Researcher: How does a nanobody grip a surface where greasy leucine and isoleucine side chains lie among charged and polar ones? Our target is a RelE/StbE family addiction module toxin from Sporomusaceae.

The target sequence is: MSWKVKLSDQVVKQLKKIDPVAREMLLTYLEQRIEGSADPRRYGEPLKGNLSGYWRYRIGQYRLLCEIEDIEDNEVTVYVIAIGHRREIYYR

The starting nanobody is: EVQLVESGGGLVQTGDSLRLSCAASGSSSEFVNMAWFRQAPGKQRELVARVLINGNTKYADFAKVRFTISRDTAKQTVYLQMSSLRPEDTAVYYCAVSDMSGDYWGQGTQVTVSS

Computed backbone of the complex, before any changes:
Amino acid sequence: MSWKVKLSDQVVKQLKKIDPVAREMLLTYLEQRIEGSADPRRYGEPLKGNLSGYWRYRIGQYRLLCEIEDIEDNEVTVYVIAIGHRREIYYR
Amino acid sequence: EVQLVESGGGLVQTGDSLRLSCAASGSSSEFVNMAWFRQAPGKQRELVARVLINGNTKYADFAKVRFTISRDTAKQTVYLQMSSLRPEDTAVYYCAVSDMSGDYWGQGTQVTVSS
Repeated sequence: MSWKVKLSDQVVKQLKKIDPVAREMLLTYLEQRIEGSADPRRYGEPLKGNLSGYWRYRIGQYRLLCEIEDIEDNEVTVYVIAIGHRREIYYR
Repeated sequence: EVQLVESGGGLVQTGDSLRLSCAASGSSSEFVNMAWFRQAPGKQRELVARVLINGNTKYADFAKVRFTISRDTAKQTVYLQMSSLRPEDTAVYYCAVSDMSGDYWGQGTQVTVSS
């Protein structure tokens, strides 16, 4: 029993701009820790405030904003909405 | 520091349209959520609409037909187009933006709709 991960077009574009080593790290995390787990909420943390209902994963210096949706009774999808950086570390 | 500049509020008549704007600056990263809330006298603050960086929108029931939220990501600006305004739309309208670190709120702009 595994969960499905989907990437928005925006995230795909972001991944193309990220350093190839970091990109591989992010993709490996998605495959192993999210799609390969019995519960995608086992890692990461829920967001609060105006982003309540969304989920954030921390992967090295990167952050993933995700939406976890129950589309059908037995189907759950993790949508990766955005990739963020720990402040301006990403721009050196 | 994140700074929000709201504009477009004012006094209008029933049936008029208004466009609210809120420009955000001061974050090193993109804002992932931009939203409008409102608070009428004697009521709790309530969501009007929100738009995520991927374009996904949500509207409160009262706003679905008459209001349209949009954003210009390059300008980091969120808009609320309000049409067919009614006296019950009278409220202070607040811009809110979010990055992955937290939420930031504007000071609010008064919208008053007279009969």

Modeller: Every structure and verdict here is computed, with binding judged from a predicted interface rather than measured. Numbering runs sequentially along each chain, not by an antibody scheme. Initially, binder Met100 in CDR3 lies against target Arg63, Leu65 and Ala82 to Gly84, while binder Val32, Asn33 and Ser98 meet target Leu51.

Researcher: What do the binder mutations Leu52Tyr and Ser98Glu do?

Modeller: The mutant ranks worse and has no reliable pose. Binder Leu52 in CDR2 rests on target Tyr54, and binder Ser98 on target Leu51. Extra bulk or a charge beside that leucine may fit poorly.

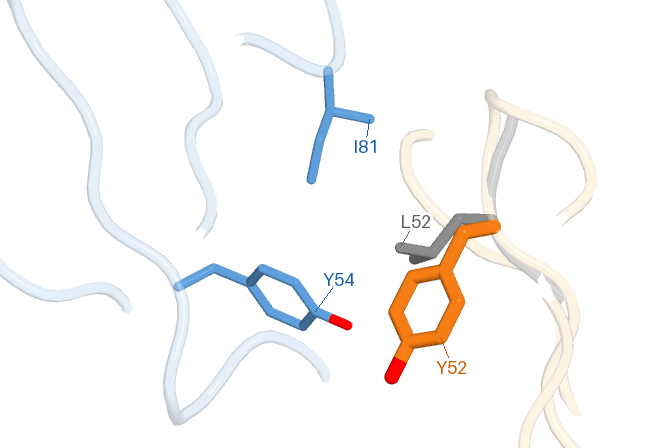
Leu52Tyr overlaid on the earlier pose, with the old side chain gray, the new one orange, and target Tyr54 and Ile81 blue. The close-ups each come from a single predicted structure, whose polar contacts are dashed; a bond that most other predictions lack is treated as absent in the text.

Researcher: And Val32Ser, Arg50Lys and Asp103Ile?

Modeller: They are expected to hurt, and the placement becomes uncertain. Serine shrinks the greasy surface offered to target Leu51 and Leu65, and isoleucine lacks the side-chain oxygens for hydrogen bonding to target Asn50's backbone. Binder Arg50 only grazes target Tyr54 beforehand.

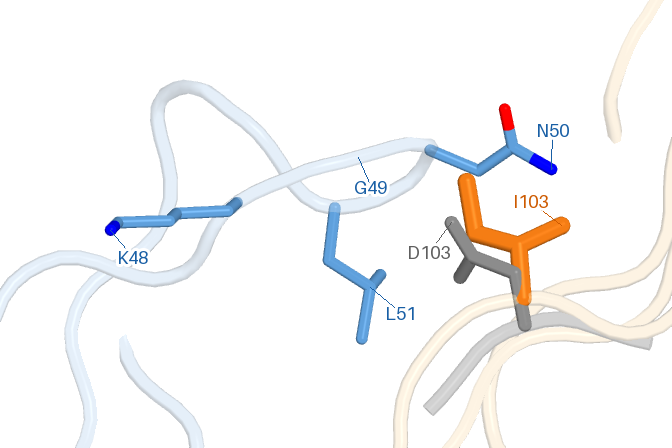
Asp103Ile overlaid near target Gly49, Asn50 and Leu51.

Researcher: What about Ser28His, Leu52Phe, Ile53Gln and Ser98Leu?

Modeller: That mutant is inferior by the score, without a dependable pose. The original residues touch target Glu88, Tyr54, Gln10 and Leu51, respectively. All four are replaced at once, so crowding is only a guess.

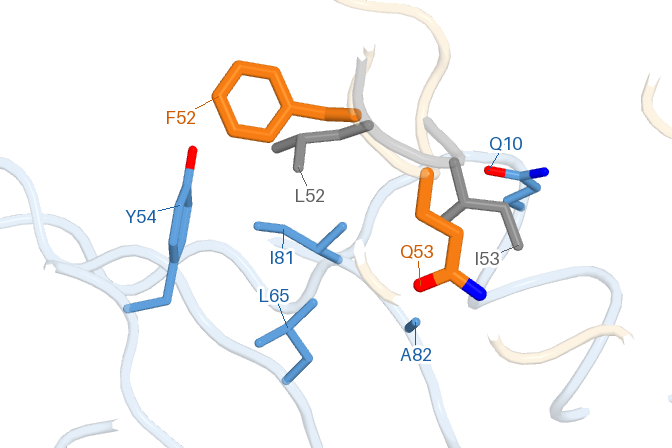
Ile53Gln and Leu52Phe overlaid near target Gln10, Tyr54 and Ile81.

Researcher: How do Asn33Phe, Asn54Glu and Asn56Arg fare?

Modeller: They are predicted to be advantageous and become the running best. Binder Phe33 in CDR1 adds target Asn50 to its Leu51 contact, and binder Glu54 adds target Ser8 to Ile81. Binder position 56 in CDR2, previously without a steady partner, now forms a salt bridge with target Glu67 and lies against Tyr79. Charge pairing and broader packing could both contribute.

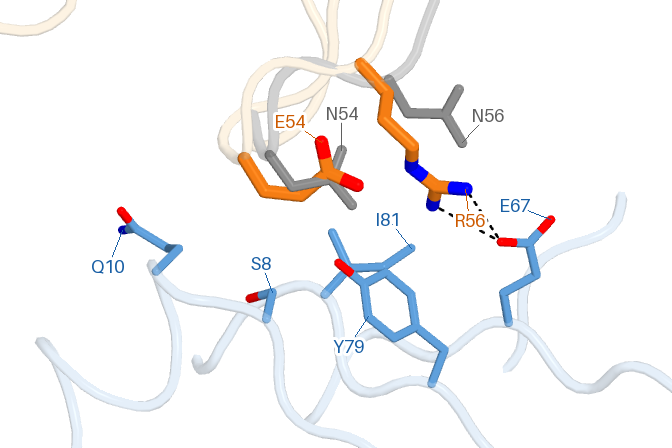
Asn54Glu and Asn56Arg with target Ser8, Glu67, Tyr79 and Ile81.

Researcher: Building on that, Gly26Arg and Ser98Gly?

Modeller: The pair ranks far worse, with no trustworthy pose. Binder Gly26 has no lasting partner, whereas binder Ser98 touches target Leu51. Glycine removes that side chain and may loosen CDR3.

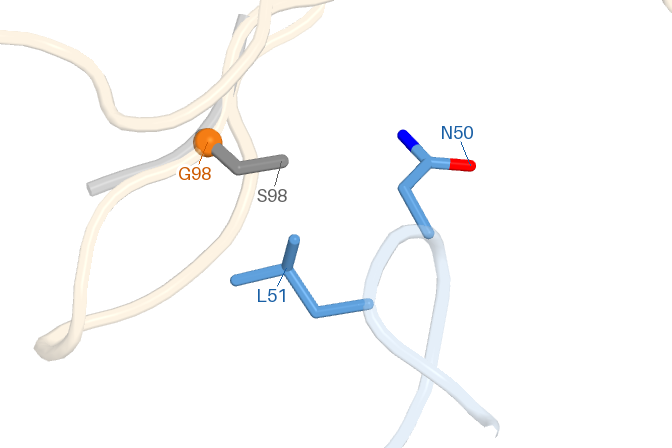
Ser98Gly overlaid beside target Asn50 and Leu51.

Researcher: Leu52Asn, Met100Ser and Asp103Thr?

Modeller: These are predicted to be severely damaging, and no clear pose emerges. Small polar groups replace the hydrophobic ones covering target Tyr54 and the patch around Leu65, plausibly weakening the packing. The carboxylate bonded to target Asn50 also goes.

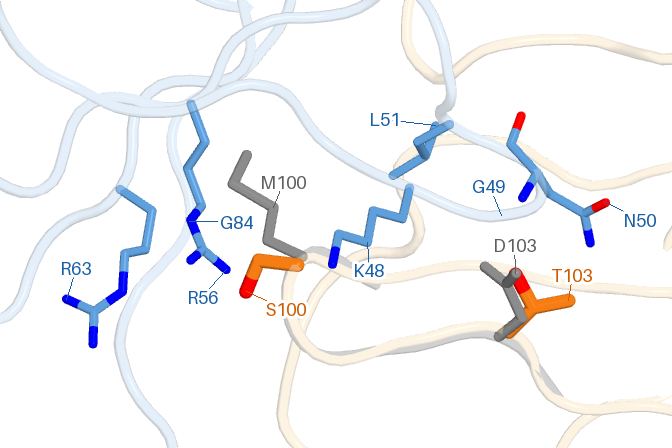
Met100Ser and Asp103Thr overlaid near target Asn50, Arg56 and Arg63.

Researcher: What happens with Val32Ile, Phe33Tyr, Ile53Val and Glu54Pro?

Modeller: The mutant is far inferior by the score. Binder positions 32 and 33 keep their partners, but binder Val53 loses its packing on target Gln10, and binder Pro54 gives up target Ser8 and Ile81. Binder Arg56 also leaves target Tyr79. I suspect proline disturbs CDR2.

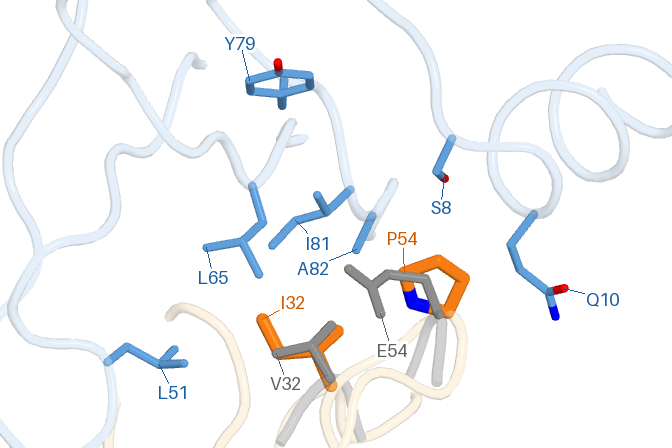
Val32Ile and Glu54Pro with target Gln10, Leu51, Leu65 and Ile81.

Researcher: And Ser28Asp with Met100Trp?

Modeller: Together they rank worse. Binder Trp100 covers methionine's patch plus target Gly84, but loses the backbone hydrogen bond with target Arg56. Binder Phe37 and Ile53 lose their packing too, while position 28 remains peripheral. A larger ring may seat the loop less well.

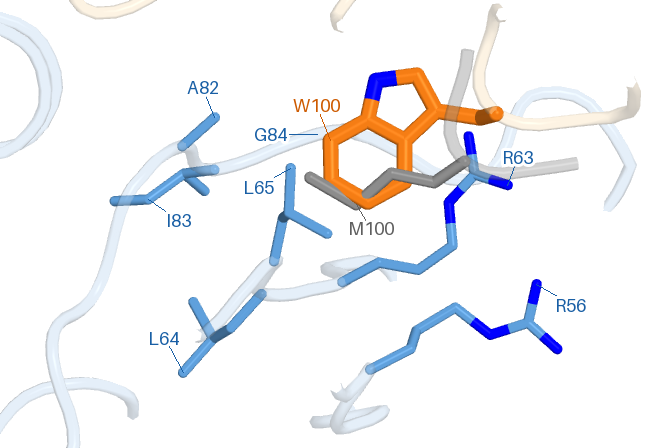
Met100Trp with target Arg56, Arg63, Leu65 and Gly84.

Researcher: Ser29Met and Arg56Glu?

Modeller: Expect these to hurt greatly; the pose is unresolved. Binder Ser29 merely brushes target His85, so the likelier cause is swapping a salt bridge for a negative charge facing target Glu67.

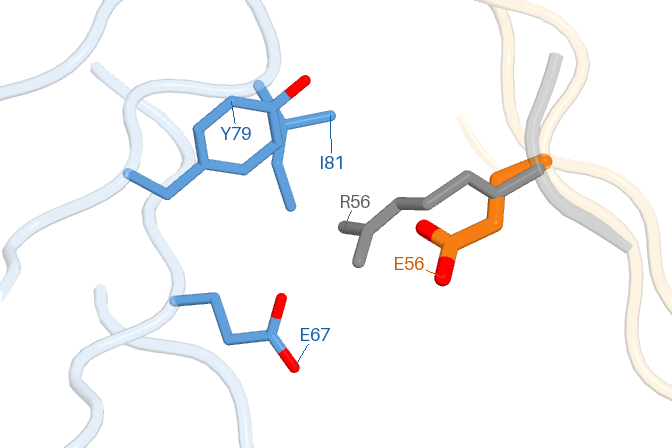
Arg56Glu overlaid near target Glu67, Tyr79 and Ile81.

Researcher: How about Phe33His, Ile53Met and Asp103Gly?

Modeller: They rank much worse, with no convincing placement. Histidine offers target Leu51 a more polar ring, methionine reshapes the contact with target Gln10, and glycine has no side chain to bond to target Asn50. Any could matter.

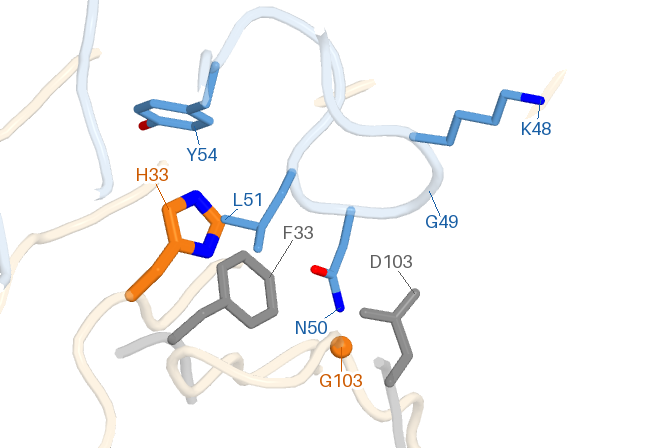
Phe33His and Asp103Gly with target Asn50 and Leu51.

Researcher: What if Ser28Asp is paired with Ser98Gly?

Modeller: The prediction is heavily damaging, again without a firm pose. Binder Ser28 hardly reaches target Arg92, and an earlier Asp28 mutant keeps a pose. Both Gly98 mutants lose theirs, suggesting the serine against target Leu51 matters.

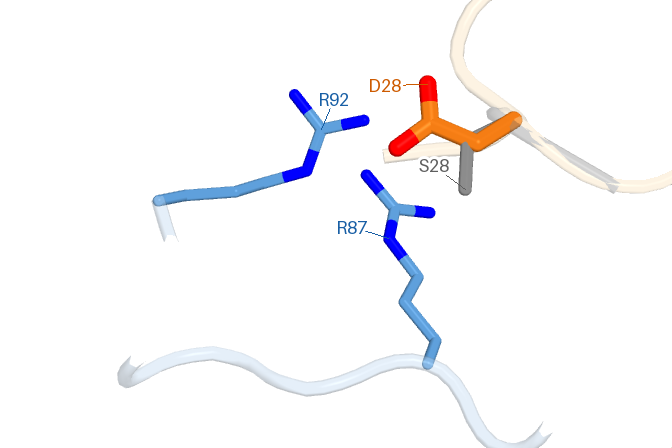
Ser28Asp overlaid near target Arg87 and Arg92.

Researcher: Met100Leu and Gly102Tyr?

Modeller: This mutant is superior by the score and becomes the running best. Binder Leu100 touches fewer residues but keeps target Arg63, Leu65 and the backbone bond with target Arg56. Binder Tyr102 packs against and hydrogen bonds to target Arg86, where glycine had no steady contact. The pose shifts, bringing binder Arg50 onto target Asn50 and binder Leu52 onto target Leu65, so the gain may be distributed.

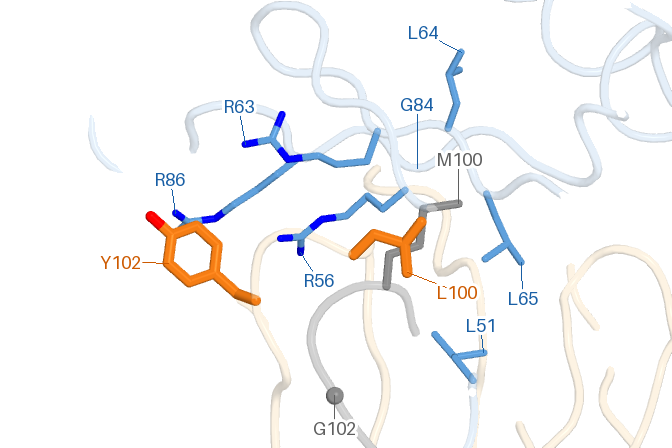
Met100Leu and Gly102Tyr with target Arg56, Arg63, Leu65 and Arg86.

Researcher: From there, Glu30Pro and Arg56His?

Modeller: They are expected to hurt badly, leaving the pose uncertain. Proline removes the side chain bonded to target Gln14. Histidine, shorter and mostly neutral, is a poor substitute for an arginine engaging target Tyr54, Glu67 and Ile81.

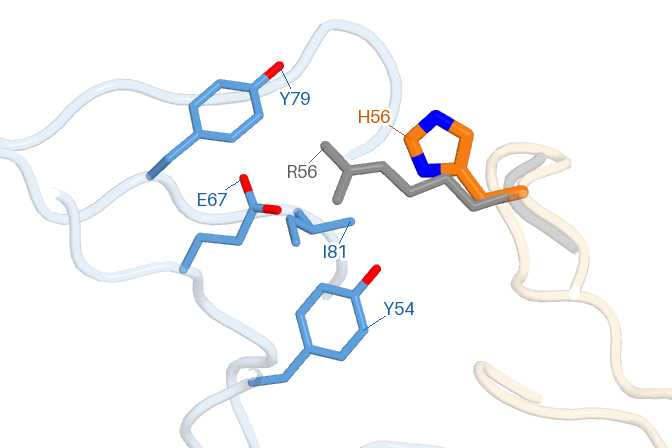
Arg56His overlaid near target Tyr54, Glu67 and Ile81.

Researcher: Gly26Pro, Ser27Asn, Phe33Lys and Arg56Tyr?

Modeller: The result is far inferior by the score, with no credible pose. Binder positions 26 and 27 have little or no contact. More suspect are the charge introduced beside target Leu51 and the charge removed opposite target Glu67.

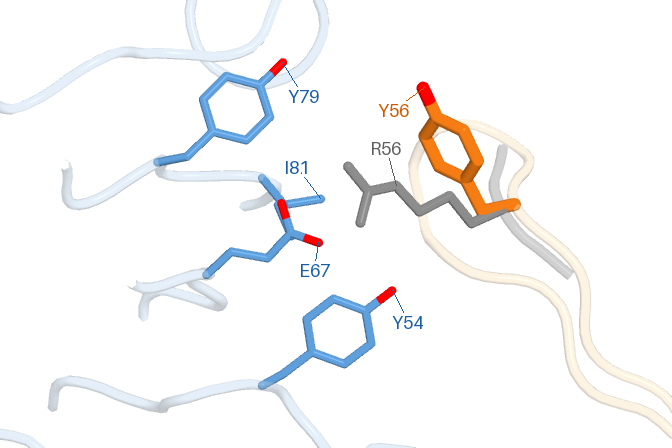
Arg56Tyr overlaid near target Tyr54, Glu67 and Tyr79.

Researcher: And Arg56Asp with Leu100Ala?

Modeller: That ranks worse. Binder Asp56 loses the salt bridge and only skims target Tyr79. Binder Ala100 touches just target Ala82, giving up Arg63, Leu65 and the backbone bond. The nanobody shifts, bringing its Phe33 and Phe37 onto target Tyr54, which may partly compensate.

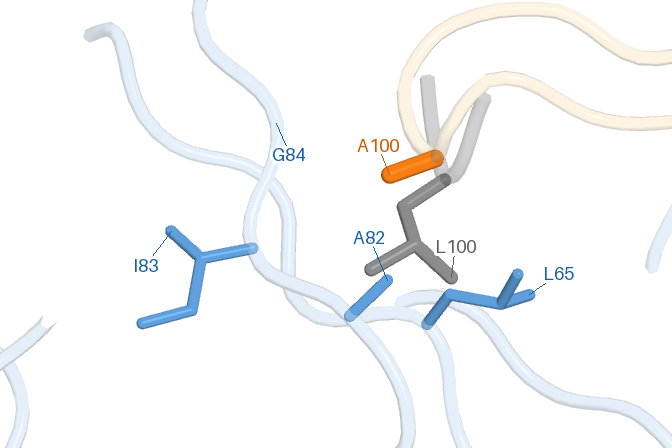
Leu100Ala near target Leu65 and Ala82, with the old binder laid onto the new pose.

Researcher: What about Asp99Arg and Ser101Asn?

Modeller: They are predicted to be very damaging, and no pose is assured. Binder Asp99 sits loosely near target Arg63 and Arg86, where another arginine could be repelled. Binder Ser101's hydrogen bond to target Arg63 is also at risk.

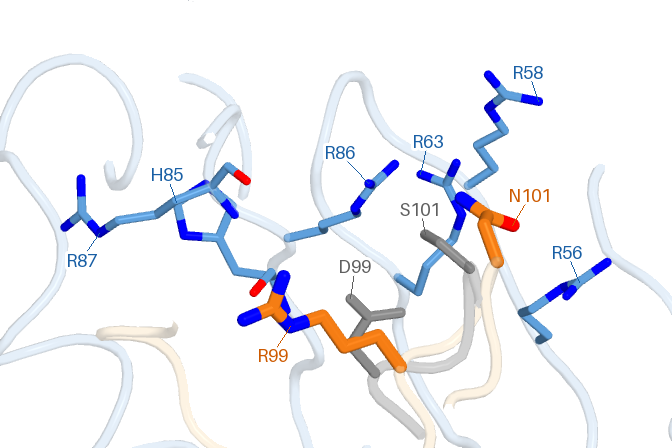
Ser101Asn and Asp99Arg overlaid near target Arg63, His85 and Arg86.

Researcher: Glu30Ser, Phe33Asn, Arg56Asn and Tyr102Gly?

Modeller: This mutant ranks far worse and lacks a reliable placement. The side chains contacting target Gln14, Leu51, Glu67 and Arg86 all shrink together, probably removing too much support.

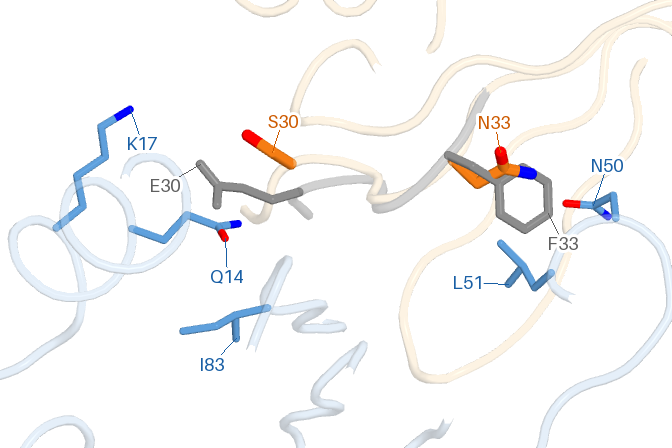
Phe33Asn and Glu30Ser overlaid near target Gln14, Lys17, Asn50 and Leu51.

Researcher: Ile53Val, Asp99Gln, Leu100Phe and Tyr102Thr?

Modeller: By the score, these are greatly inferior. Binder Phe100 touches more of the target but, like tryptophan, loses the backbone bond with target Arg56. Binder Val53 only grazes target Gln10, and binder Gln99 and Thr102 find no steady partners. The pose shifts, undoing the contacts of binder Arg50 with target Asn50 and binder Leu52 with target Leu65.

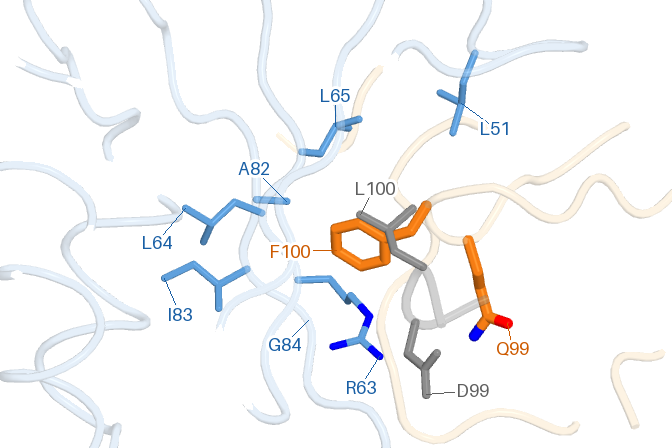
Leu100Phe and Asp99Gln with target Arg63, Leu65 and Ile83.

Researcher: And Phe33Trp, Lys58Leu, Ser101Thr and Tyr102Ala?

Modeller: They are expected to help and are carried forward. Binder Trp33 presents a broader ring to target Asn50 and Leu51. Binder Leu58 stays against target Asn50 but loses lysine's bond to the target Gly49 backbone. Binder Thr101 trades a hydrogen bond for packing on target Arg63 and Arg86, while binder Ala102 lets go of that Arg86. Better packing may outweigh the lost bonds, and the tyrosine appears dispensable here.

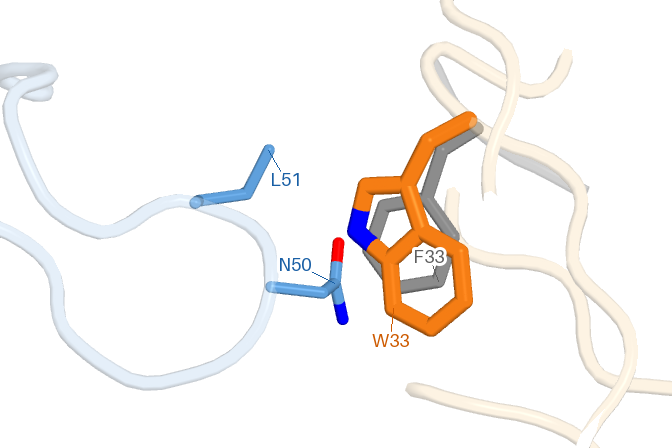
Phe33Trp with target Asn50 and Leu51.

Researcher: Which design is best overall?

Modeller: That last mutant, which ranks far better than the start and has a confidently predicted interface. It carries Asn33Trp, Asn54Glu, Asn56Arg, Lys58Leu, Met100Leu, Ser101Thr and Gly102Ala.

Its sequence is: EVQLVESGGGLVQTGDSLRLSCAASGSSSEFVWMAWFRQAPGKQRELVARVLIEGRTLYADFAKVRFTISRDTAKQTVYLQMSSLRPEDTAVYYCAVSDLTADYWGQGTQVTVSS

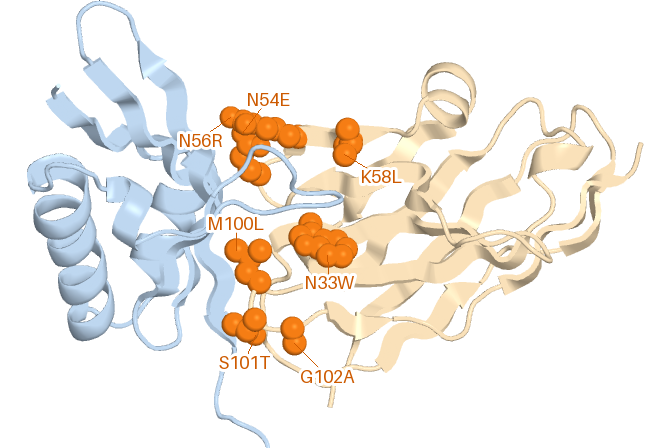
The final complex, with the target pale blue, the binder pale orange and side chains differing from the start as orange spheres.

Researcher: So what does this target want?

Modeller: The predictions favor a hydrophobic aromatic at binder position 33 over target Asn50 and Leu51, and aliphatic residues at binder 32, 52 and 100 around target Leu65. Leucine or methionine at 100 keeps the backbone bond with target Arg56. Around that core, they favor binder Arg56 opposite target Glu67, binder Glu30 toward target Gln14 and Lys17, binder Ile53 and Glu54 against target Gln10, and binder Thr101 against target Arg63 and Arg86.

They disfavor replacing binder Arg56 or Ser98, very small or aromatic residues at binder 100, and positive charge at binder 99. Since every mutant combines mutations, these preferences remain inferences.